Side-chain replacements in a minibinder directed at a DUF3836 protein

A phenylalanine on one strand of the target, contacted by two helices of the starting binder, was the most distinctive residue of the site. Around it lay other aromatic residues and several loops bearing aspartates. The target was a DUF3836 domain-containing protein from Bacteroidota, and the binder was a 64-residue miniprotein. All structures and binding effects described here were predicted by computation, and none was measured.

Target sequence: MRVSIIIALLSIIYVQTASAQKVYSTDRQYQADVKVFVVDHEYQADLIVYKTDKDYRAKKSENKGIWFFTTKEYQADKKVFFVDHEYQADLKVYFTDKEYRAGWKKNDKKPLMY

Starting binder sequence: QEDYNSAQYSVLEDIYEQQKEKKKEGKFSKNMKNTLKSWLKRYKKSKKLSKIVKKMLKLVEEKQ

Here is the predicted structure of the unmutated complex.
Amino acid sequence: MRVSIIIALLSIIYVQTASAQKVYSTDRQYQADVKVFVVDHEYQADLIVYKTDKDYRAKKSENKGIWFFTTKEYQADKKVFFVDHEYQADLKVYFTDKEYRAGWKKNDKKPLMY
Amino acid sequence: QEDYNSAQYSVLEDIYEQQKEKKKEGKFSKNMKNTLKSWLKRYKKSKKLSKIVKKMLKLVEEKQ
Repeated sequence: MRVSIIIALLSIIYVQTASAQKVYSTDRQYQADVKVFVVDHEYQADLIVYKTDKDYRAKKSENKGIWFFTTKEYQADKKVFFVDHEYQADLKVYFTDKEYRAGWKKNDKKPLMY
Repeated sequence: QEDYNSAQYSVLEDIYEQQKEKKKEGKFSKNMKNTLKSWLKRYKKSKKLSKIVKKMLKLVEEKQ
């Protein structure tokens, strides 16, 4: 039996996890780097976001839709303000519980989170 | 589509914890009150999401 080939094939489909960006939710719009509207469906989003609760995932920041929310403003790479209306937003975000779904849908907006 | 988005709920929980920390540090701001009221209207169809937003509003309105 070719067990080694099966193990190698499983390794090929293993998705490498991206490092998280540190994000702070500000309560003041003028302090935000990005105004975010949370959409209810993936197809509406510019960016699909997976939230990690693990601070060690945020050591090397990568702009790939993995976020770690900080408790302090000074810890964050980006400060966001959650707006109530789509027309107010720079960025439309859908939150997913499936990390493999996270990523940019609108690559022209990717610089917003640099 | 979904009764509630559990990932979005988890994000609101993180924001709630952030608000609690600001209150404990004496740096609490009532600026979130209007935002929270707007969120409550927006998420009123979700028992789970509206519950966490009401919890956040209660924290903002408590005397300290």

Below, target residues are labelled as such, and all others belong to the binder. In the starting model, Ala7 and Val11 of the first helix rested on target Phe95, while Ile15 and the second helix's Trp39 met target Phe82. Each mutant was made from the best design so far and compared with it.

(1) Predicted binding deteriorated sharply after Lys22Ile. Lys22, in the first helix, had formed a salt bridge with target Asp27, whereas isoleucine only grazed that residue and target Tyr24. Removing the aspartate's charged partner probably contributed, although the Glu25 salt bridge to target Lys72 and a hydrogen bond from Asn5 also disappeared.

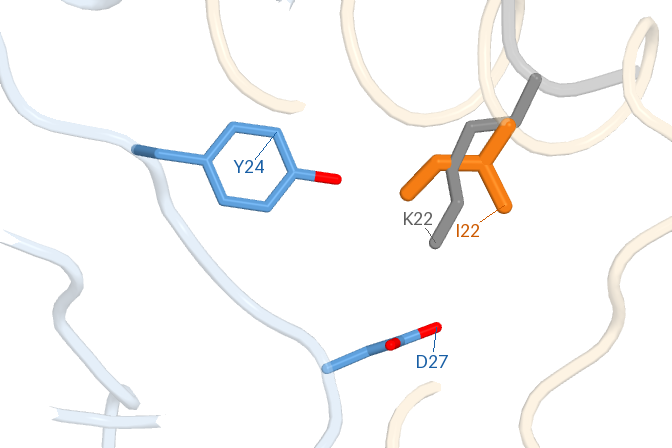
Lys22Ile beside target Tyr24 and Asp27, with the old side chain in gray, the new one in orange and target residues in blue. In every panel, a dashed line is a polar contact in that particular model; the text goes by what most predictions agree on, which may be fewer bonds.

(2) The Asn5Trp mutant was modelled as a weaker binder than the starting design. Asn5, in the loop before the first helix, had hydrogen-bonded to the backbone of target Phe95. Tryptophan found no lasting contact, which suggested that a small amide suited this backbone site better than a bulky ring.

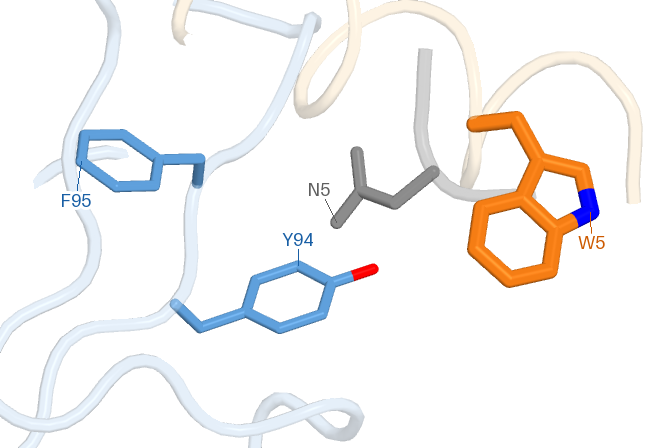
Asn5Trp near target Tyr94 and Phe95.

(3) The affinity of the Tyr43Arg mutant was estimated to be far lower than that of the starting design. Tyr43, in the second helix, had only brushed target Val38, and arginine gained a salt bridge with target Asp40. The contacts therefore did not explain the loss; the tyrosine may have supported the binder's own fold.

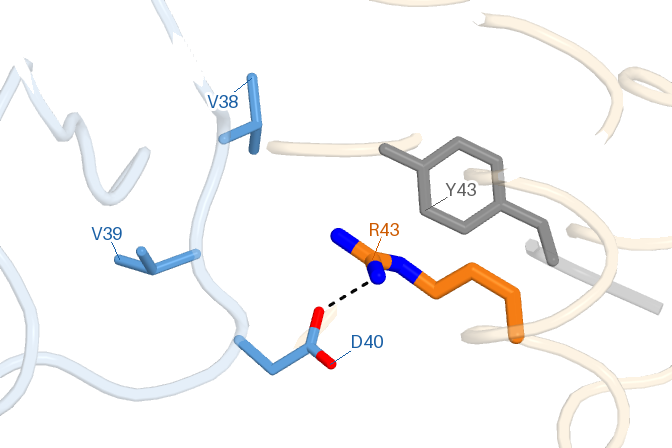
Tyr43Arg with target Val38, Val39 and Asp40.

(4) Against the starting design, the Gln18Glu mutant was predicted to bind about equally well, and it was not retained. Both side chains at this first-helix position lay against target Tyr24 and Ser25. Glutamate traded a hydrogen bond to the backbone of target Thr70 for one to target Tyr24, apparently an even exchange.

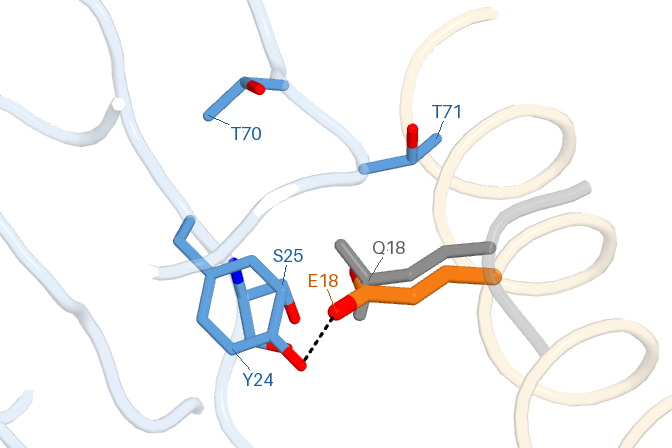
Gln18Glu among target Tyr24, Ser25, Thr70 and Thr71.

(5) Binding was next computed for Val11Tyr, which impaired it. Valine had fitted against target Lys51, Phe69 and Phe95. Tyrosine kept only the last of these and reached target Val38 instead, while Ile15 left target Ser25. A compact hydrophobic residue seemed to fill this space better than a long aromatic one.

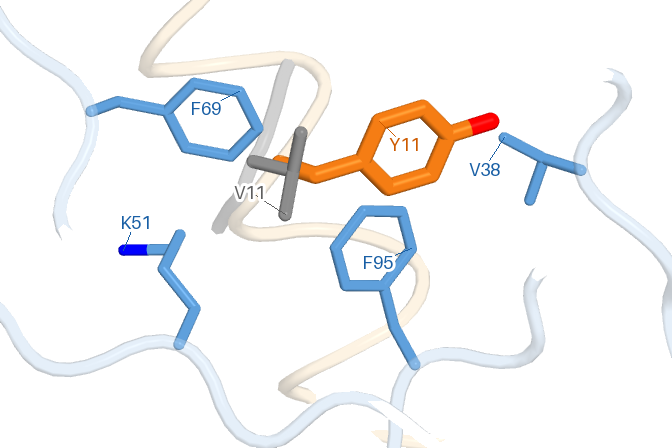
Val11Tyr with target Val38, Lys51, Phe69 and Phe95.

(6) After Asn34Gly, predicted binding improved, and this mutant became the best design so far. Asn34, in the second helix, had made no persistent contact, and glycine only skimmed target Asp84. Neighbouring Thr35, however, gained a hydrogen bond to that aspartate's backbone. Although glycine usually destabilises helices, removing the side chain may have allowed a closer approach.

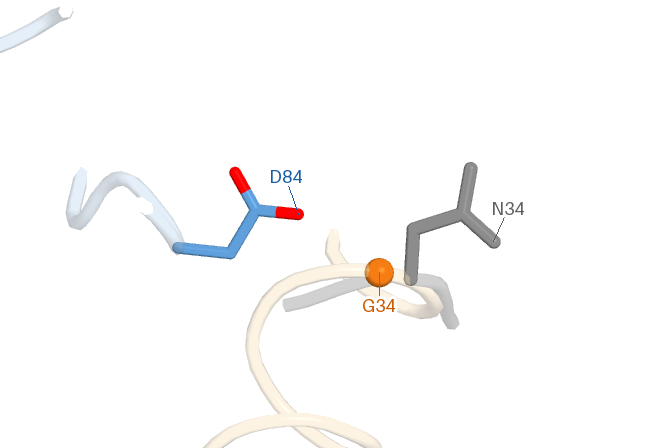
Asn34Gly near target Asp84, with the old binder superimposed on the new pose.

(7) The mutant combining Ala7Gly and Gln18Ile was comparable in modelled binding to the best design so far, and neither replacement was kept. Glycine gave up most of alanine's packing on target Phe95, Thr96 and Asp97. Isoleucine stayed against target Tyr24 but could not hydrogen-bond to target Thr70. A new hydrogen bond from Ser6 to target Asp97 may have compensated, though the two replacements were not separated.

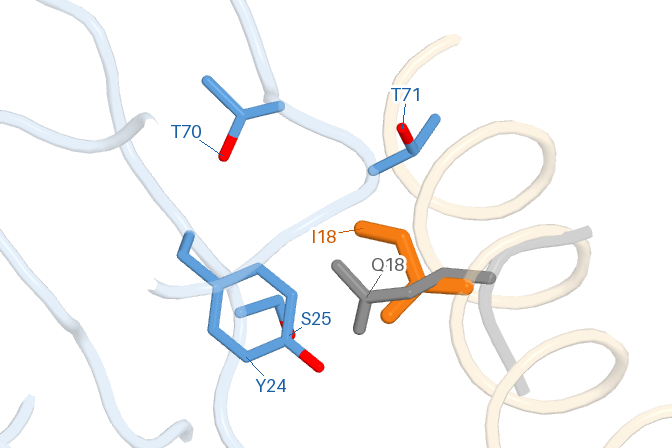
Gln18Ile with target Tyr24, Ser25, Thr70 and Thr71.

(8) The estimated affinity of the Asn31Asp mutant exceeded that of the best design so far, and the replacement joined Asn34Gly. Asn31, in the loop between the helices, had leaned on target Asp27 and bonded to its backbone. Aspartate instead lay against target Arg28 and Phe81 and hydrogen-bonded to the backbone of target Gln29. Its negative charge plausibly favoured this move from an acidic neighbour towards a basic one, although no salt bridge appeared.

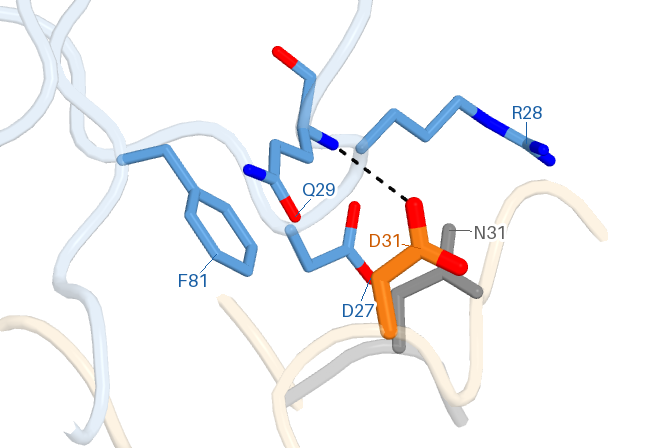
Asn31Asp among target Asp27, Arg28, Gln29 and Phe81.

(9) Relative to the best design so far, the mutant carrying Ala7Ser and Glu25Asp was expected to be the weaker binder. Serine preserved alanine's packing and added a hydrogen bond to the backbone of target Thr96. Late in the first helix, Asp25 lost the salt bridge that glutamate had made with target Lys72. Shorter reach offered one explanation, but a cost of burying the serine hydroxyl could not be excluded.

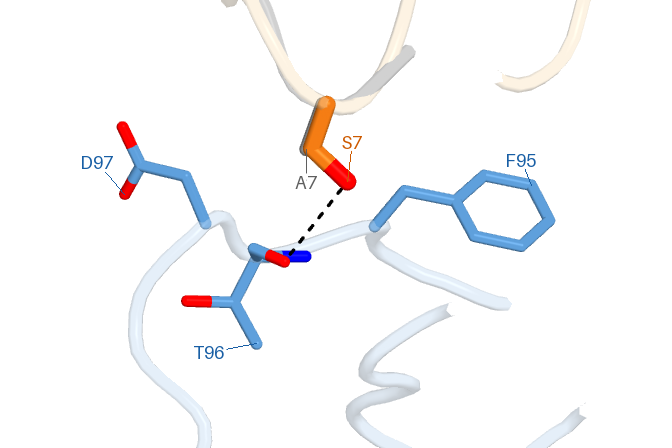
Ala7Ser beside target Phe95, Thr96 and Asp97.

(10) Gln8Leu and Gln18Leu were evaluated together and greatly reduced predicted binding. The binder shifted on the target, with position 8 of the first helix moving from target Phe95 to target Ser25. Position 18 lost its hydrogen bond to target Thr70 and found no stable partner, and Asn5 lost its bond to target Phe95. The displacement probably mattered, but could not be assigned to either leucine.

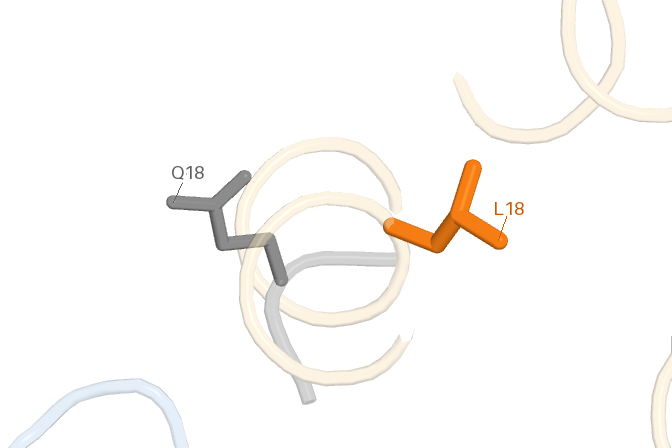
Gln18Leu, with the old binder overlaid on the new pose and no target residue near enough to draw.

(11) Computed binding deteriorated after Asp3Gly. Neither residue at this loop position near the amino terminus engaged the target consistently, so direct contacts offered no explanation. Further along, Ile15 and Lys22 lost contacts with target Ser25, perhaps an indirect effect of greater flexibility.

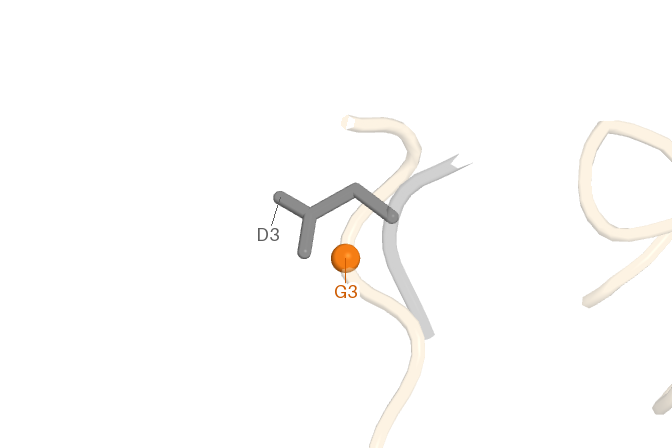
Asp3Gly, with no target residue within drawing distance.

(12) The Thr35His mutant was predicted to be a weaker binder than the best design so far. Thr35, in the second helix, had nestled against target Phe82, Val83 and Asp84, hydrogen-bonding to the backbone of the first and last. Histidine bonded to target Asp84 and lay on target Phe81, but those backbone bonds were lost, as were hydrogen bonds from Lys27, Ser29 and Asp31. The ring was probably too large for threonine's close fit.

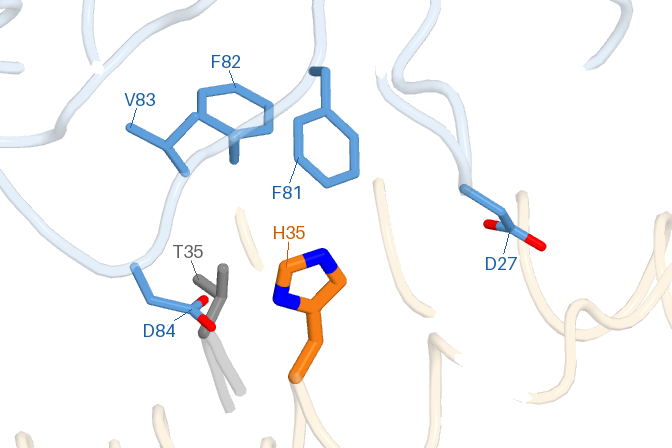
Thr35His with target Asp27, Phe81, Phe82, Val83 and Asp84.

(13) With Gln18Asn and Phe28Leu, affinity was estimated to be higher than that of the best design so far, and both replacements were carried forward. The shorter Asn18 gave up the hydrogen bond to target Thr70 and kept only glancing contacts. In the connecting loop, Leu28 settled on target Asp27, which phenylalanine had scarcely reached, and Asp14 gained packing on target Phe69. Better seating of the loop was a plausible cause, but neither replacement was tested alone.

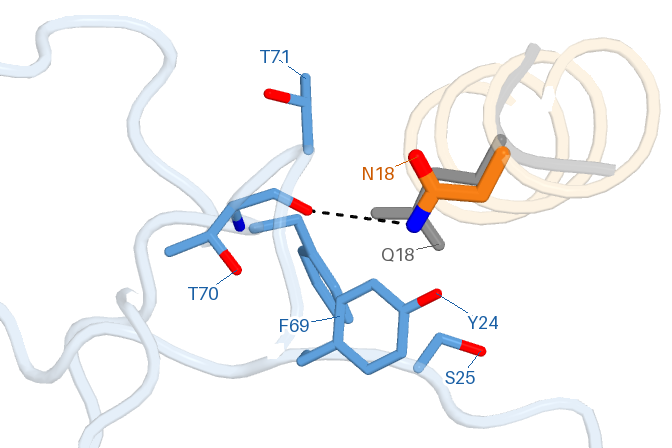
Gln18Asn near target Tyr24, Ser25, Phe69, Thr70 and Thr71.

(14) Compared with the best design so far, the Asp31Ile mutant was modelled as a similarly good binder, and aspartate was retained. Isoleucine lost the hydrogen bond to target Gln29, but remained against target Arg28 and Phe81 and added target Tyr30. Extra nonpolar contact apparently offset the loss, implying that negative charge was not essential here.

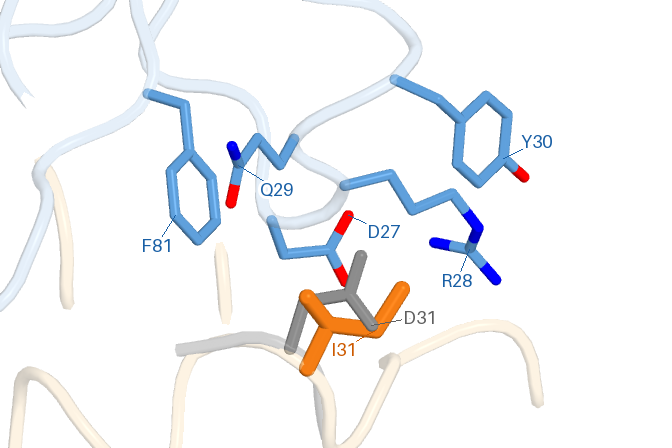
Asp31Ile among target Asp27, Arg28, Gln29, Tyr30 and Phe81.

(15) Binding was computed for Ile15Trp with Gly34Ala, a combination that weakened it. Tryptophan abandoned isoleucine's contact with target Phe82 to pack against and hydrogen-bond with target Ser25. Alanine, like glycine, hardly met target Asp84, and Leu28 came away from target Asp27. Lost hydrophobic packing at position 15, a restored side chain at position 34, or both could have been responsible.

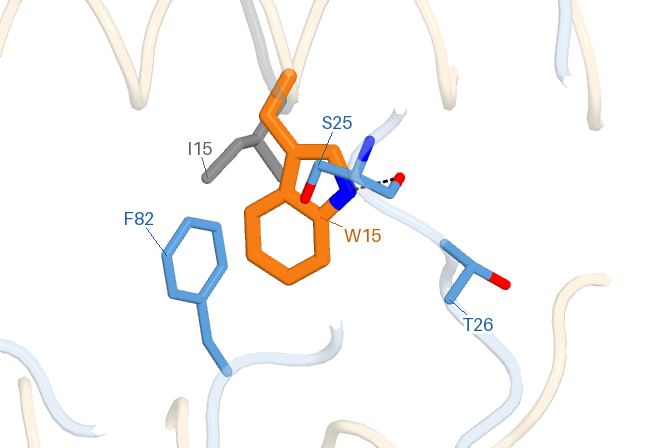
Ile15Trp with target Ser25, Thr26 and Phe82.

(16) Predicted binding remained comparable after Lys27Leu, which was not adopted. This loop residue hydrogen-bonded to target Arg28 through its own backbone both before and after, which probably explained why the side chain mattered little.

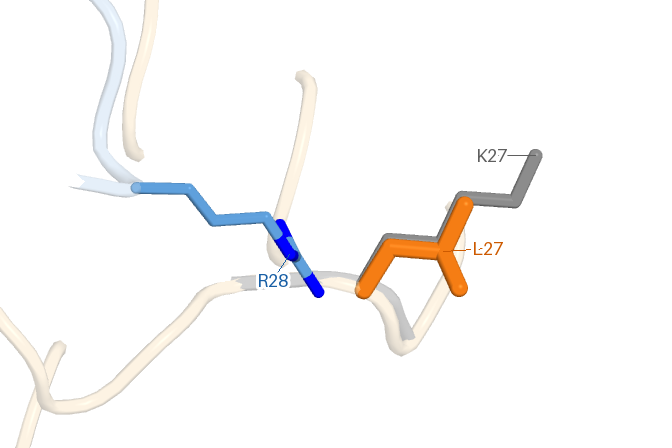
Lys27Leu beside target Arg28.

(17) The mutant bearing Asp31Phe and Thr35Ile was expected to bind more weakly than the best design so far. Phe31 stayed on target Arg28 but lost the contacts with target Phe81 and Gln29. Ile35 lay against target Phe81, Val83 and Asp84 but, lacking a hydroxyl, made none of threonine's hydrogen bonds. This resembled the loss with Thr35His, although the phenylalanine may also have contributed.

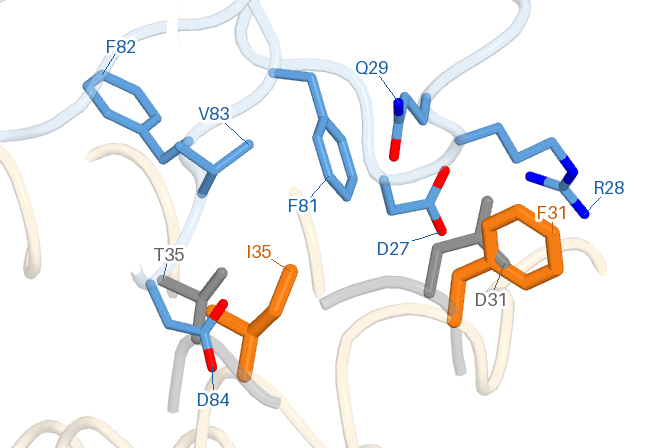
Thr35Ile and Asp31Phe with target Asp27 to Gln29 and target Phe81 to Asp84.

(18) The affinity estimated for the Leu28Lys mutant was far below that of the best design so far. Lysine lost leucine's packing on target Asp27 and formed no salt bridge with it, despite the opposite charge. The backbones of Lys27 and Ser29 also lost their hydrogen bonds to target Arg28 and Asp27, respectively. Unseating the loop seemingly outweighed the salt bridges regained by Lys22 and Glu25.

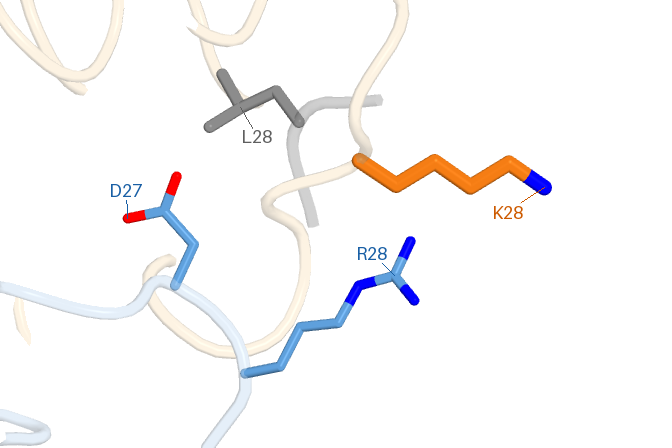
Leu28Lys near target Asp27 and Arg28.

The best design overall was mutant 13, which carried Gln18Asn, Phe28Leu, Asn31Asp and Asn34Gly. It was predicted to bind far better than the starting design, and its interface was modelled with confidence.

Final binder sequence: QEDYNSAQYSVLEDIYENQKEKKKEGKLSKDMKGTLKSWLKRYKKSKKLSKIVKKMLKLVEEKQ

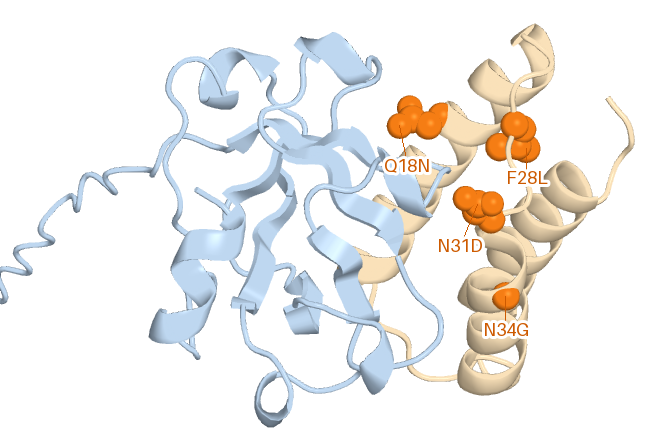
The whole final complex, with the target in pale blue, the binder in pale orange and side chains differing from the start as orange spheres.

Along and just before the first helix, the predictions favoured compact residues: Asn5 bonding to the backbone of target Phe95, Val11 against target Phe69 and Phe95, and Ile15 sharing target Phe82 with Met32 and Trp39. Lysine was preferred to isoleucine at position 22, beside target Asp27, while position 18 accepted several side chains. Ser10 and Asp14 engaged target Lys51, and Arg42 paired with target Asp40, although these three were never varied.

In the connecting loop and second helix, the predictions favoured a close fit with backbone hydrogen bonding. This meant leucine at position 28, aspartate or isoleucine at 31, glycine at 34 and threonine, with its small hydroxyl-bearing side chain, at 35. They argued against rings at positions 5, 11 and 35, and against replacing Leu28 with lysine or Tyr43 with arginine, even though each lay next to a target aspartate.